The target was guanylate kinase from an Acidobacteriota bacterium.

Target sequence: MSIVYIISAPSGSGKSTLVNELRKLVPQLEFSISYTTRPVRGSEQNGREYFFVPRAEFDDMVRKGQFLEYAEVFGNCYGTAQQILDKAQNEGNDLLLDIDVQGAEQIKKKLPEAVSIFVLPPDREKL

Starting nanobody, numbered sequentially along the chain: DVQLQASGGGSVQAGGSLRLSCVASQNLSNIVTMGWYRQVPGSQRERVALIFFDIIDYAGSVEGRFTISRDNAKNSIYLQMNNLKPEDSAVYYCRALRSRVYWGQGTQVTVSS

Modelled complex:
């Protein structure tokens, strides 16, 4: 039985560090790389941080029902493909979703048994 | 590469208590998630309780009655089950996430009216 872990956090909370450590500790953990319509930034690479796609392609995936969740944030779309959940379940692996609060709410409606993890930034923001 | 041995099942009257134990063959520091699932014949296994790092998560049906705990020195987790109900009757399984998912063999819990 696959567990779906939903990790959400504000920027600068250390979420990417936690995600990287989990992926190292559990090589068979499925990790969902989201689709986005925002442009590549800095040293990001397609298929690593995101699948960077044009808006028309994203909209086509929405129309075809290919997203488990999706949202628009500040004019850019983000989505989680249904396919990664199907793959994790078929292989008997747990799945890690690194998504925002809107996406987490959508996933919890569809998968009430998902484990929600909210990562709080350390008190360094207040210092 | 993790073996899990669950124990502590048995028969008890409704309102009673049982304590399940699960011993891992490795230090718990190497295990990302440990927890308990249960299964009634003809149904899928359902999550009962788990520990993910320092986060503890319970199914709503057992919250307030069941307590999961960890003893790192004994490489064990426990499930203290209080105020047991007939609907808690099931085979209980220990589960660990390390390099992949590992399951223990089940232990039967039977709660009679």

All structures and binding outcomes described here were computational predictions and were not measured.

Trial 1 made three changes to the starting nanobody: F53L in CDR2, and S99D and V101I in CDR3. F53 had packed against the target's helical residues L18 and L22. S99 had only brushed target residues L25, V26, P27 and Q28, and V101 had lain just within reach of the target's G92 and D94. Together, the changes were expected to enhance affinity, and all three were kept.

The new contacts did not explain the gain. L53 touched the two leucines only lightly, D99 grazed the same residues as the serine, and I101 added just a faint contact with the target's M1. The binder's R100 also stopped packing on target Q28. Since the changes arrived together, none could be given the credit.

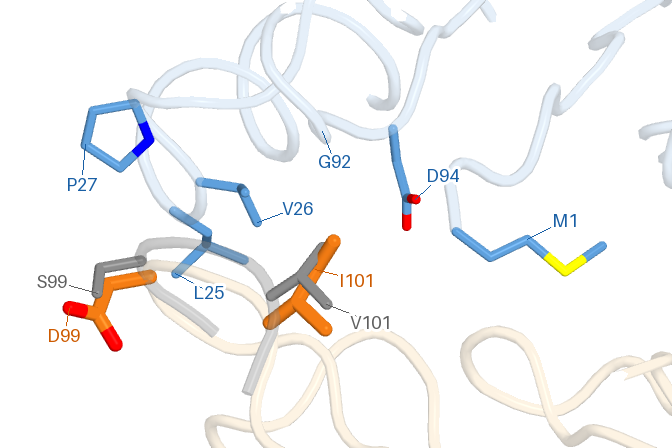
S99D and V101I near target M1, L25, V26, P27, G92 and D94, with old side chains in gray, new ones in orange and target residues in blue. Here and below, any dashes link polar atoms that lie close in one sampled model; some don't hold up in repeat predictions, and the text doesn't count them.

Trial 2 introduced R95Y in CDR3 of the best design so far. The arginine had formed a hydrogen bond to the backbone of target M1, packed against I3 and made a salt bridge with D94. The variant was predicted to bind much more weakly, and R95 stayed. No reliable bound arrangement emerged, so the tyrosine's contacts could not be assessed. Arginine offers a long hydrocarbon stem with a positively charged, hydrogen-bonding tip, and a rigid, neutral ring probably could not fill both roles.

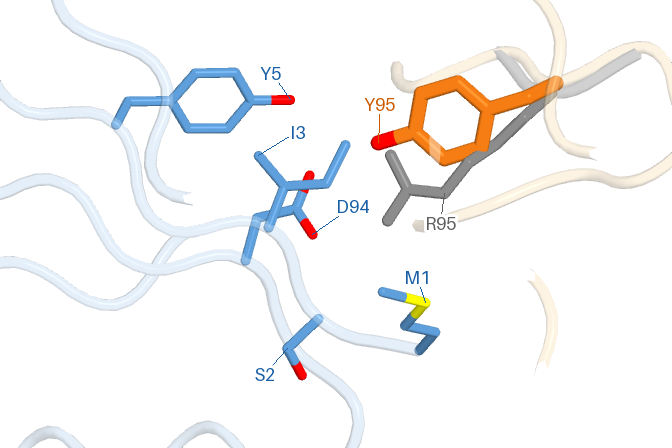
R95Y, with the variant laid onto the earlier design's pose, beside target M1, S2, I3, Y5 and D94.

In trial 3, the change was I55V, at a CDR2 position that had rested against I117 on a target strand. Predicted affinity was essentially unchanged, and the isoleucine was retained. Valine, one carbon smaller, still packed on I117. Elsewhere, the binder's L53 settled against target L22, while its V32 lost contact with target L25. Either branched hydrophobic side chain appeared sufficient to cover I117.

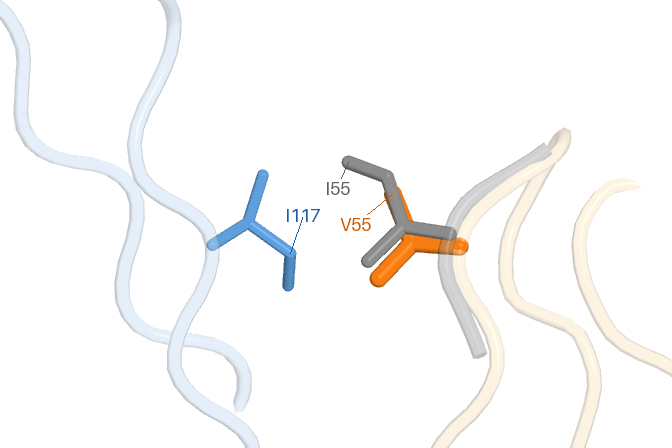
I55V next to target I117.

Trial 4 enlarged an aromatic residue of CDR2 with F52W. The phenylalanine had packed on the target's Y5, L22 and I117, spanning strand and helix residues. The calculation showed no clear preference between the two, so F52 remained. Tryptophan kept Y5 and I117, gave up L22 and reached I7 and V115, while the neighboring binder residue L53 packed on L22. This hydrophobic surface seemed to have room for a larger ring, but to offer no extra reward for it.

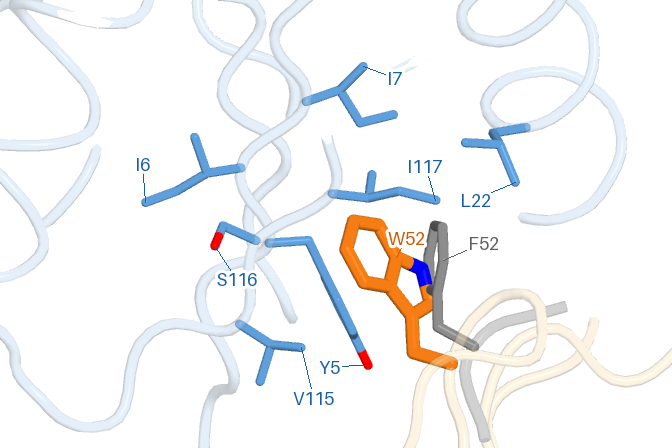
F52W among target Y5, I6, I7, L22, V115, S116 and I117.

Trial 5 tested L97M in CDR3, where the leucine had been in contact with target V26. This change was expected to reduce affinity sharply and was dropped. Methionine still touched V26 and extended to the target's L29 and D94, so reaching more residues did not make a better design. One possible reason was shape: a long, flexible chain may have fitted less snugly than leucine's forked end. It may also have crowded D94, the salt-bridge partner of the binder's R95.

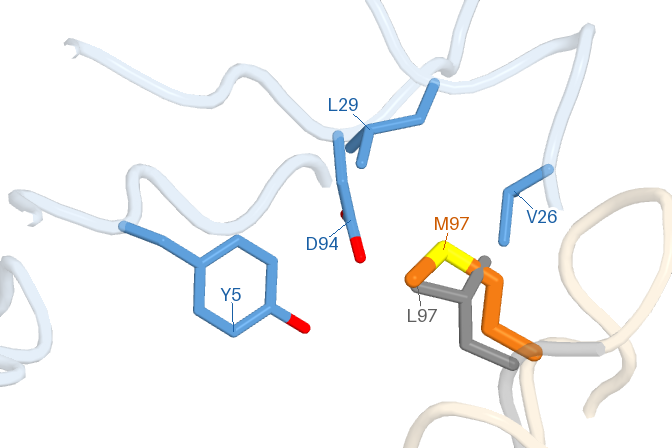
L97M with target Y5, V26, L29 and D94.

Trial 6 turned to CDR1 with T33S. The threonine had been hydrogen-bonded to Y5 of the target. With serine, the nanobody was predicted to bind more tightly, and this variant became the best design so far. Yet S33 made only slight contact with Y5 in the model, so the contacts gave no direct explanation. Serine keeps the hydroxyl of threonine and lacks its methyl group, and the smaller side chain may have eased the fit around the tyrosine.

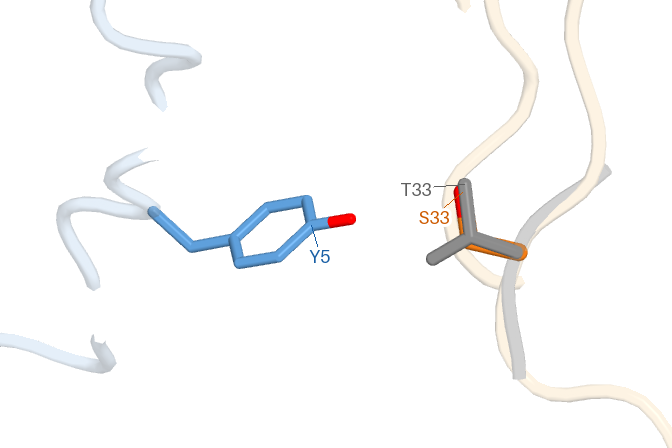
T33S beside target Y5.

Trial 7 made the change L97V. In the design now carrying S33, L97 had packed on both Y5 and V26 of the target. The calculation strongly disfavored valine, and leucine was kept. V97 held on to V26 but no longer packed on Y5, and the binder's L50 lost its contact with target V115. Valine is shorter and branches closer to the backbone, so it probably could not fill the same space. Taken with the methionine result, this suggested that position 97 needed leucine's particular length and shape, and that hydrophobicity alone was not enough.

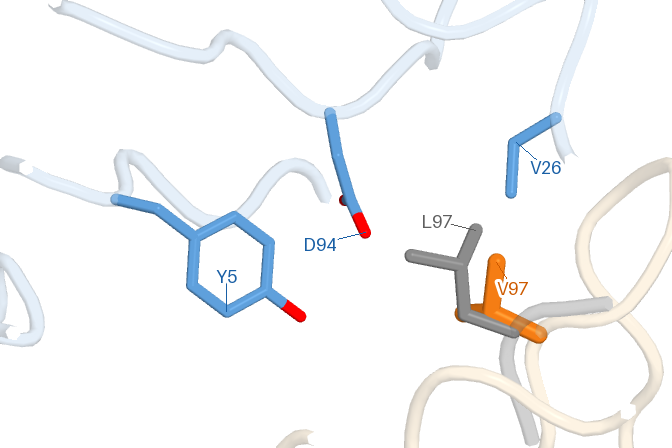
L97V with target Y5, V26 and D94.

In trial 8, L53D placed a negative charge in CDR2, where the leucine had by then been packing on target L18 and L22. Weaker binding was predicted, and the change was not carried forward. The aspartate made no lasting contact with the target. The binder's V32 also lost its packing on L22, although S33 gained a hydrogen bond to target Y5. A carboxylate is costly to remove from water, and two leucines offer it no polar partner, which was the likely reason it suited this helix poorly.

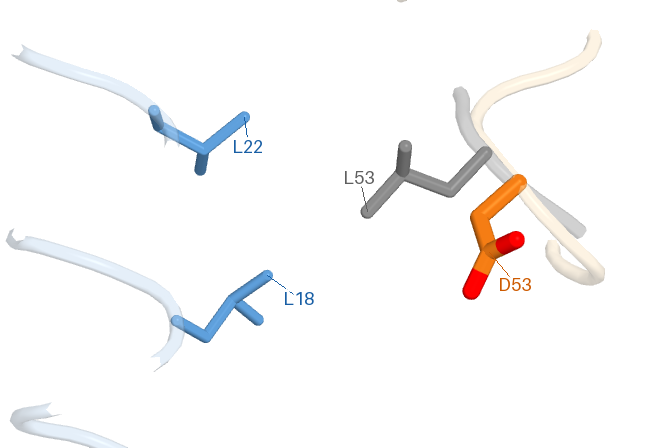
L53D near target L18 and L22.

Trial 9 lengthened an acidic side chain in CDR3 through D99E. The aspartate had only skimmed the target's L25, V26, P27 and Q28. The change was expected to leave affinity about where it was, and D99 stayed. Glutamate skimmed the same stretch, while the binder's R95 lost its packing on target I3. Position 99 seemed to lie at the rim of the interface, where an extra methylene group mattered little.

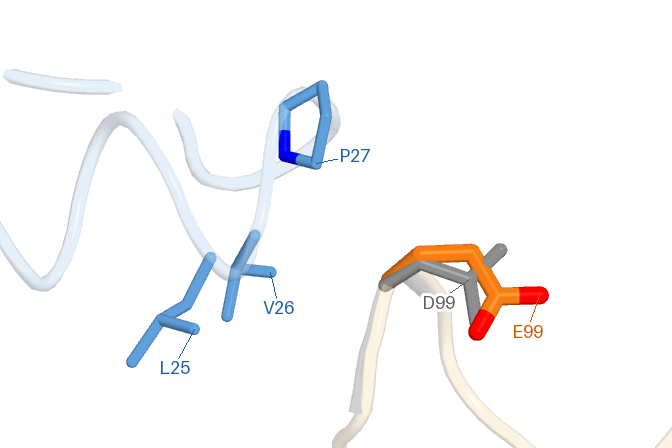
D99E alongside target L25, V26 and P27.

Trial 10 combined F52R and D57K in CDR2 with R95K in CDR3. F52 had packed on target Y5, L22 and I117, and D57 on V115, while R95 had engaged M1, I3 and D94. The combination was predicted to bind far more weakly, and all three changes were discarded.

The calculation could not place this variant on the target with confidence. Arginine at 52 would have brought a charge onto a hydrophobic surface, lysine at 57 reversed a charge, and lysine at 95 kept the charge but lacked arginine's broad hydrogen-bonding head. Any of these could have contributed, and the trial could not separate them.

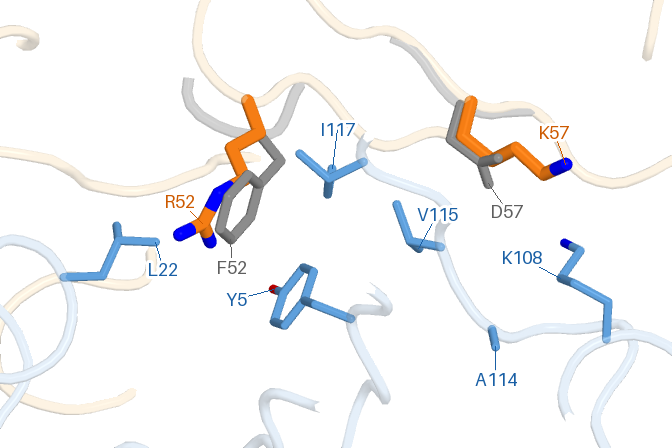
F52R and D57K, with the variant laid onto the earlier design's pose, near target Y5, L22, K108, A114, V115 and I117.

Trial 11 examined R95H alone, replacing the side chain that had linked the target's M1 backbone, I3 and D94. A large reduction in affinity was expected, so arginine again remained. Histidine still packed on I3, but it made neither the hydrogen bond to M1 nor the salt bridge with D94. Being shorter and mostly uncharged at neutral pH, it was probably a poor partner for that aspartate.

The framework contacts shifted too. The binder's R47 lost its salt bridge with target E113 and its packing on V115, though it gained a backbone hydrogen bond with E113. Like charges also came close together, with binder E46 near target E113 and binder R47 near target K108.

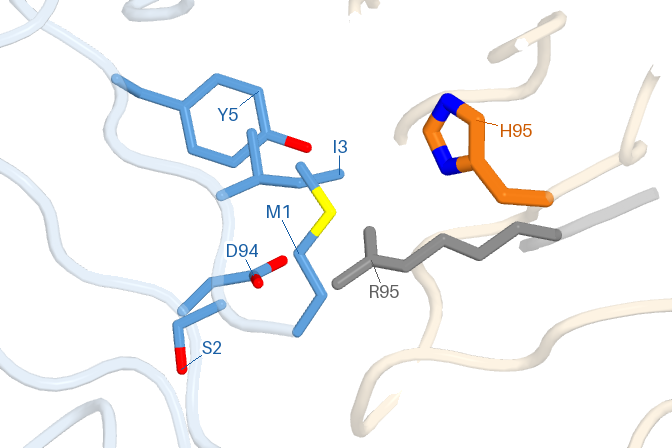
R95H beside target M1, S2, I3, Y5 and D94.

Trial 12 tried V32L in CDR1. The valine had nestled against the target's L22, L25 and V26. The calculation disfavored the change, and V32 was retained. Leucine kept L22 and V26 but lost L25 despite its greater size. The compact valine probably matched this hydrophobic cluster more closely than a side chain that branches farther from the backbone.

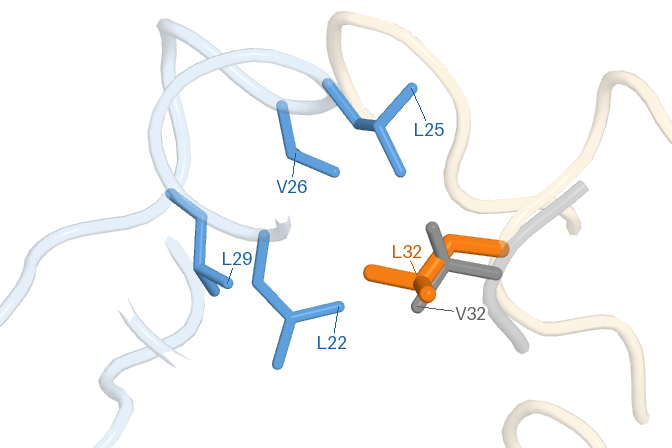
V32L among target L22, L25, V26 and L29.

In trial 13, R95L put a purely hydrophobic residue in place of the arginine that had packed on target I3 and made polar bonds to M1 and D94. Predicted binding was much weaker, and the change was rejected. No dependable model of the complex was obtained. Leucine might have imitated the arginine's stem, but it could supply neither polar bond. Tyrosine, histidine and leucine had all fared badly here, which pointed to a need for a long reach with a positive charge at its end.

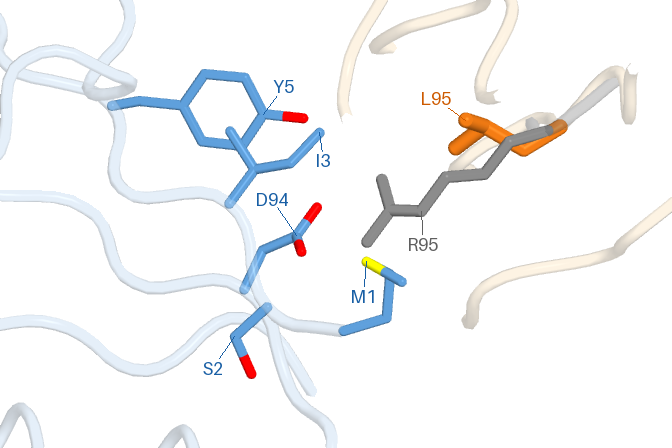
R95L, with the variant laid onto the earlier design's pose, near target M1, S2, I3, Y5 and D94.

Trial 14 used V32G to remove the side chain that had contacted target L22, L25 and V26. This was expected to reduce affinity greatly, and valine stayed in place. The variant's position on the target was too uncertain for its contacts to be read. Glycine presumably left the hydrophobic cluster uncovered, and it may also have loosened CDR1. With leucine disfavored as well, the site appeared to suit a side chain of about valine's size.

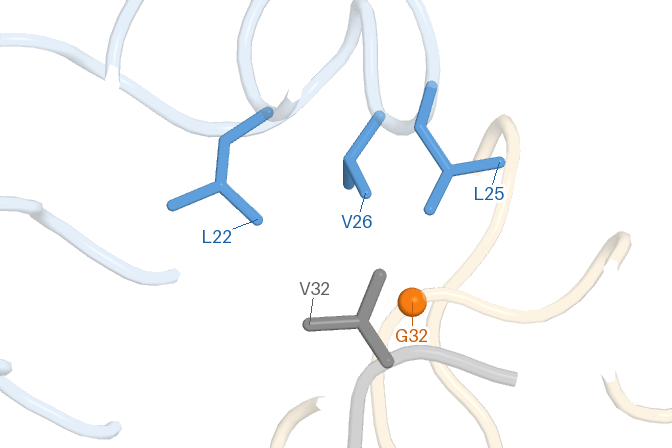
V32G facing target L22, L25 and V26.

Trial 15 introduced I56P in CDR2, at a residue that had made no persistent contact with the target. The calculation favored proline, and the variant became the best design so far. P56 did not settle against the target either, but other binder residues adjusted. S33 now packed on target Y5 and hydrogen-bonded to it, while F52 exchanged target L22 for I7. Proline restricts the backbone, so it may have acted indirectly, holding CDR2 in a shape that fitted the target's strands.

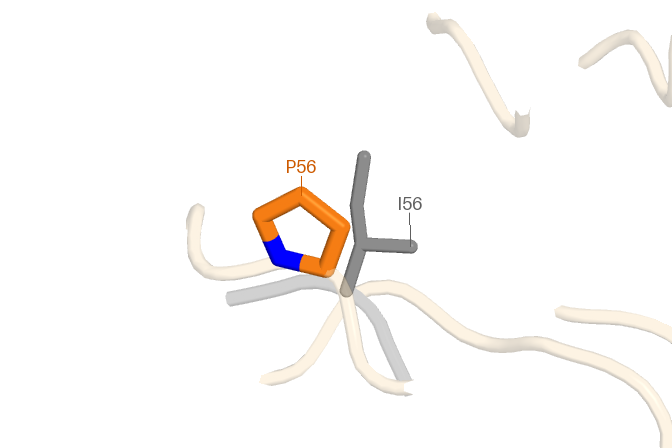
I56P, with no target residue close enough to be drawn.

Trial 16 made the change S29L in CDR1, where the binder's serine had had no regular contact with the target. The variant was predicted to bind about as tightly as before, and it was not adopted. The leucine found no steady partner either. Added hydrophobic surface probably brought no benefit because it had nothing to pack against.

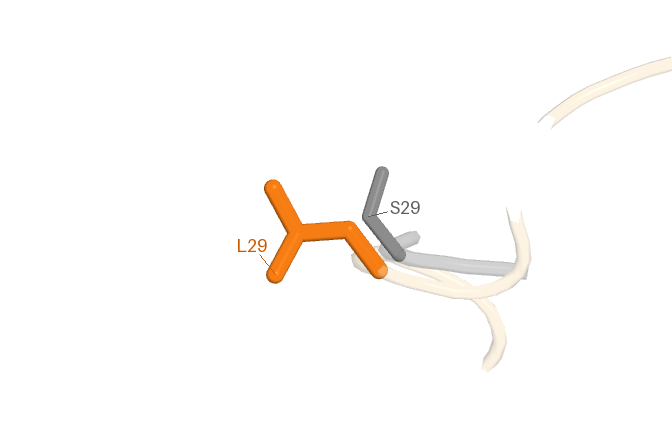
S29L, with no target residue near enough to appear.

The best design overall came from trial 15 and carried T33S, F53L, I56P, S99D and V101I. It was predicted to bind far more tightly than the starting nanobody, and its interface was modelled with confidence.

Final sequence: DVQLQASGGGSVQAGGSLRLSCVASQNLSNIVSMGWYRQVPGSQRERVALIFLDIPDYAGSVEGRFTISRDNAKNSIYLQMNNLKPEDSAVYYCRALRDRIYWGQGTQVTVSS

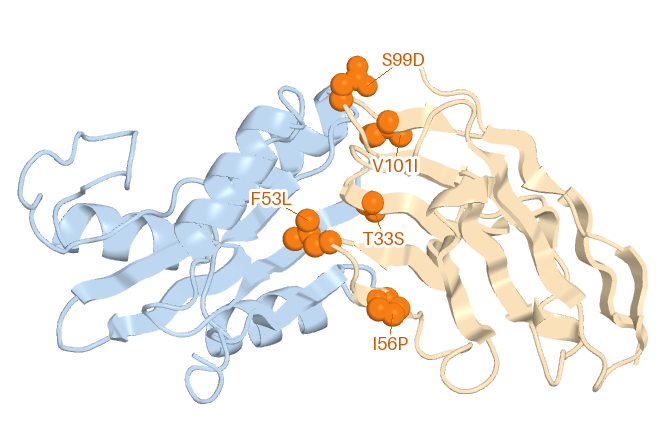
The whole final complex, with the target in pale blue, the binder in pale orange and the side chains that differ from the start as orange spheres.

For this target, the predictions favored a closely fitted hydrophobic surface with well-placed polar anchors. The main anchor was the binder's R95, which reached the target's M1 backbone, I3 and D94. In the final model, the framework's R47 added a salt bridge with target E113. The binder's Y37, R45 and W103 packed around target M1, while its R100 lay against Q28 and its I101 against N93 and D94.

On the hydrophobic surface, the calculation preferred valine at binder position 32 against target L22, L25 and V26, and leucine at 97 against Y5 and V26. CDR2 was more tolerant. It accepted phenylalanine or tryptophan at 52 over Y5, I7, V115 and I117, and isoleucine or valine at 55 over I117. Position 53 suited a nonpolar side chain against L18 and L22, while the binder's L50 and D57 covered V115. A small serine was favored at 33 beside target Y5, as was proline at 56 just outside the contact surface.

The predictions argued against replacing R95, altering the size or branching at 32 or 97, and putting an acidic residue at 53 against the target's leucines. They gave no reason to lengthen the acid at 99 or to add hydrophobic bulk at binder position 29.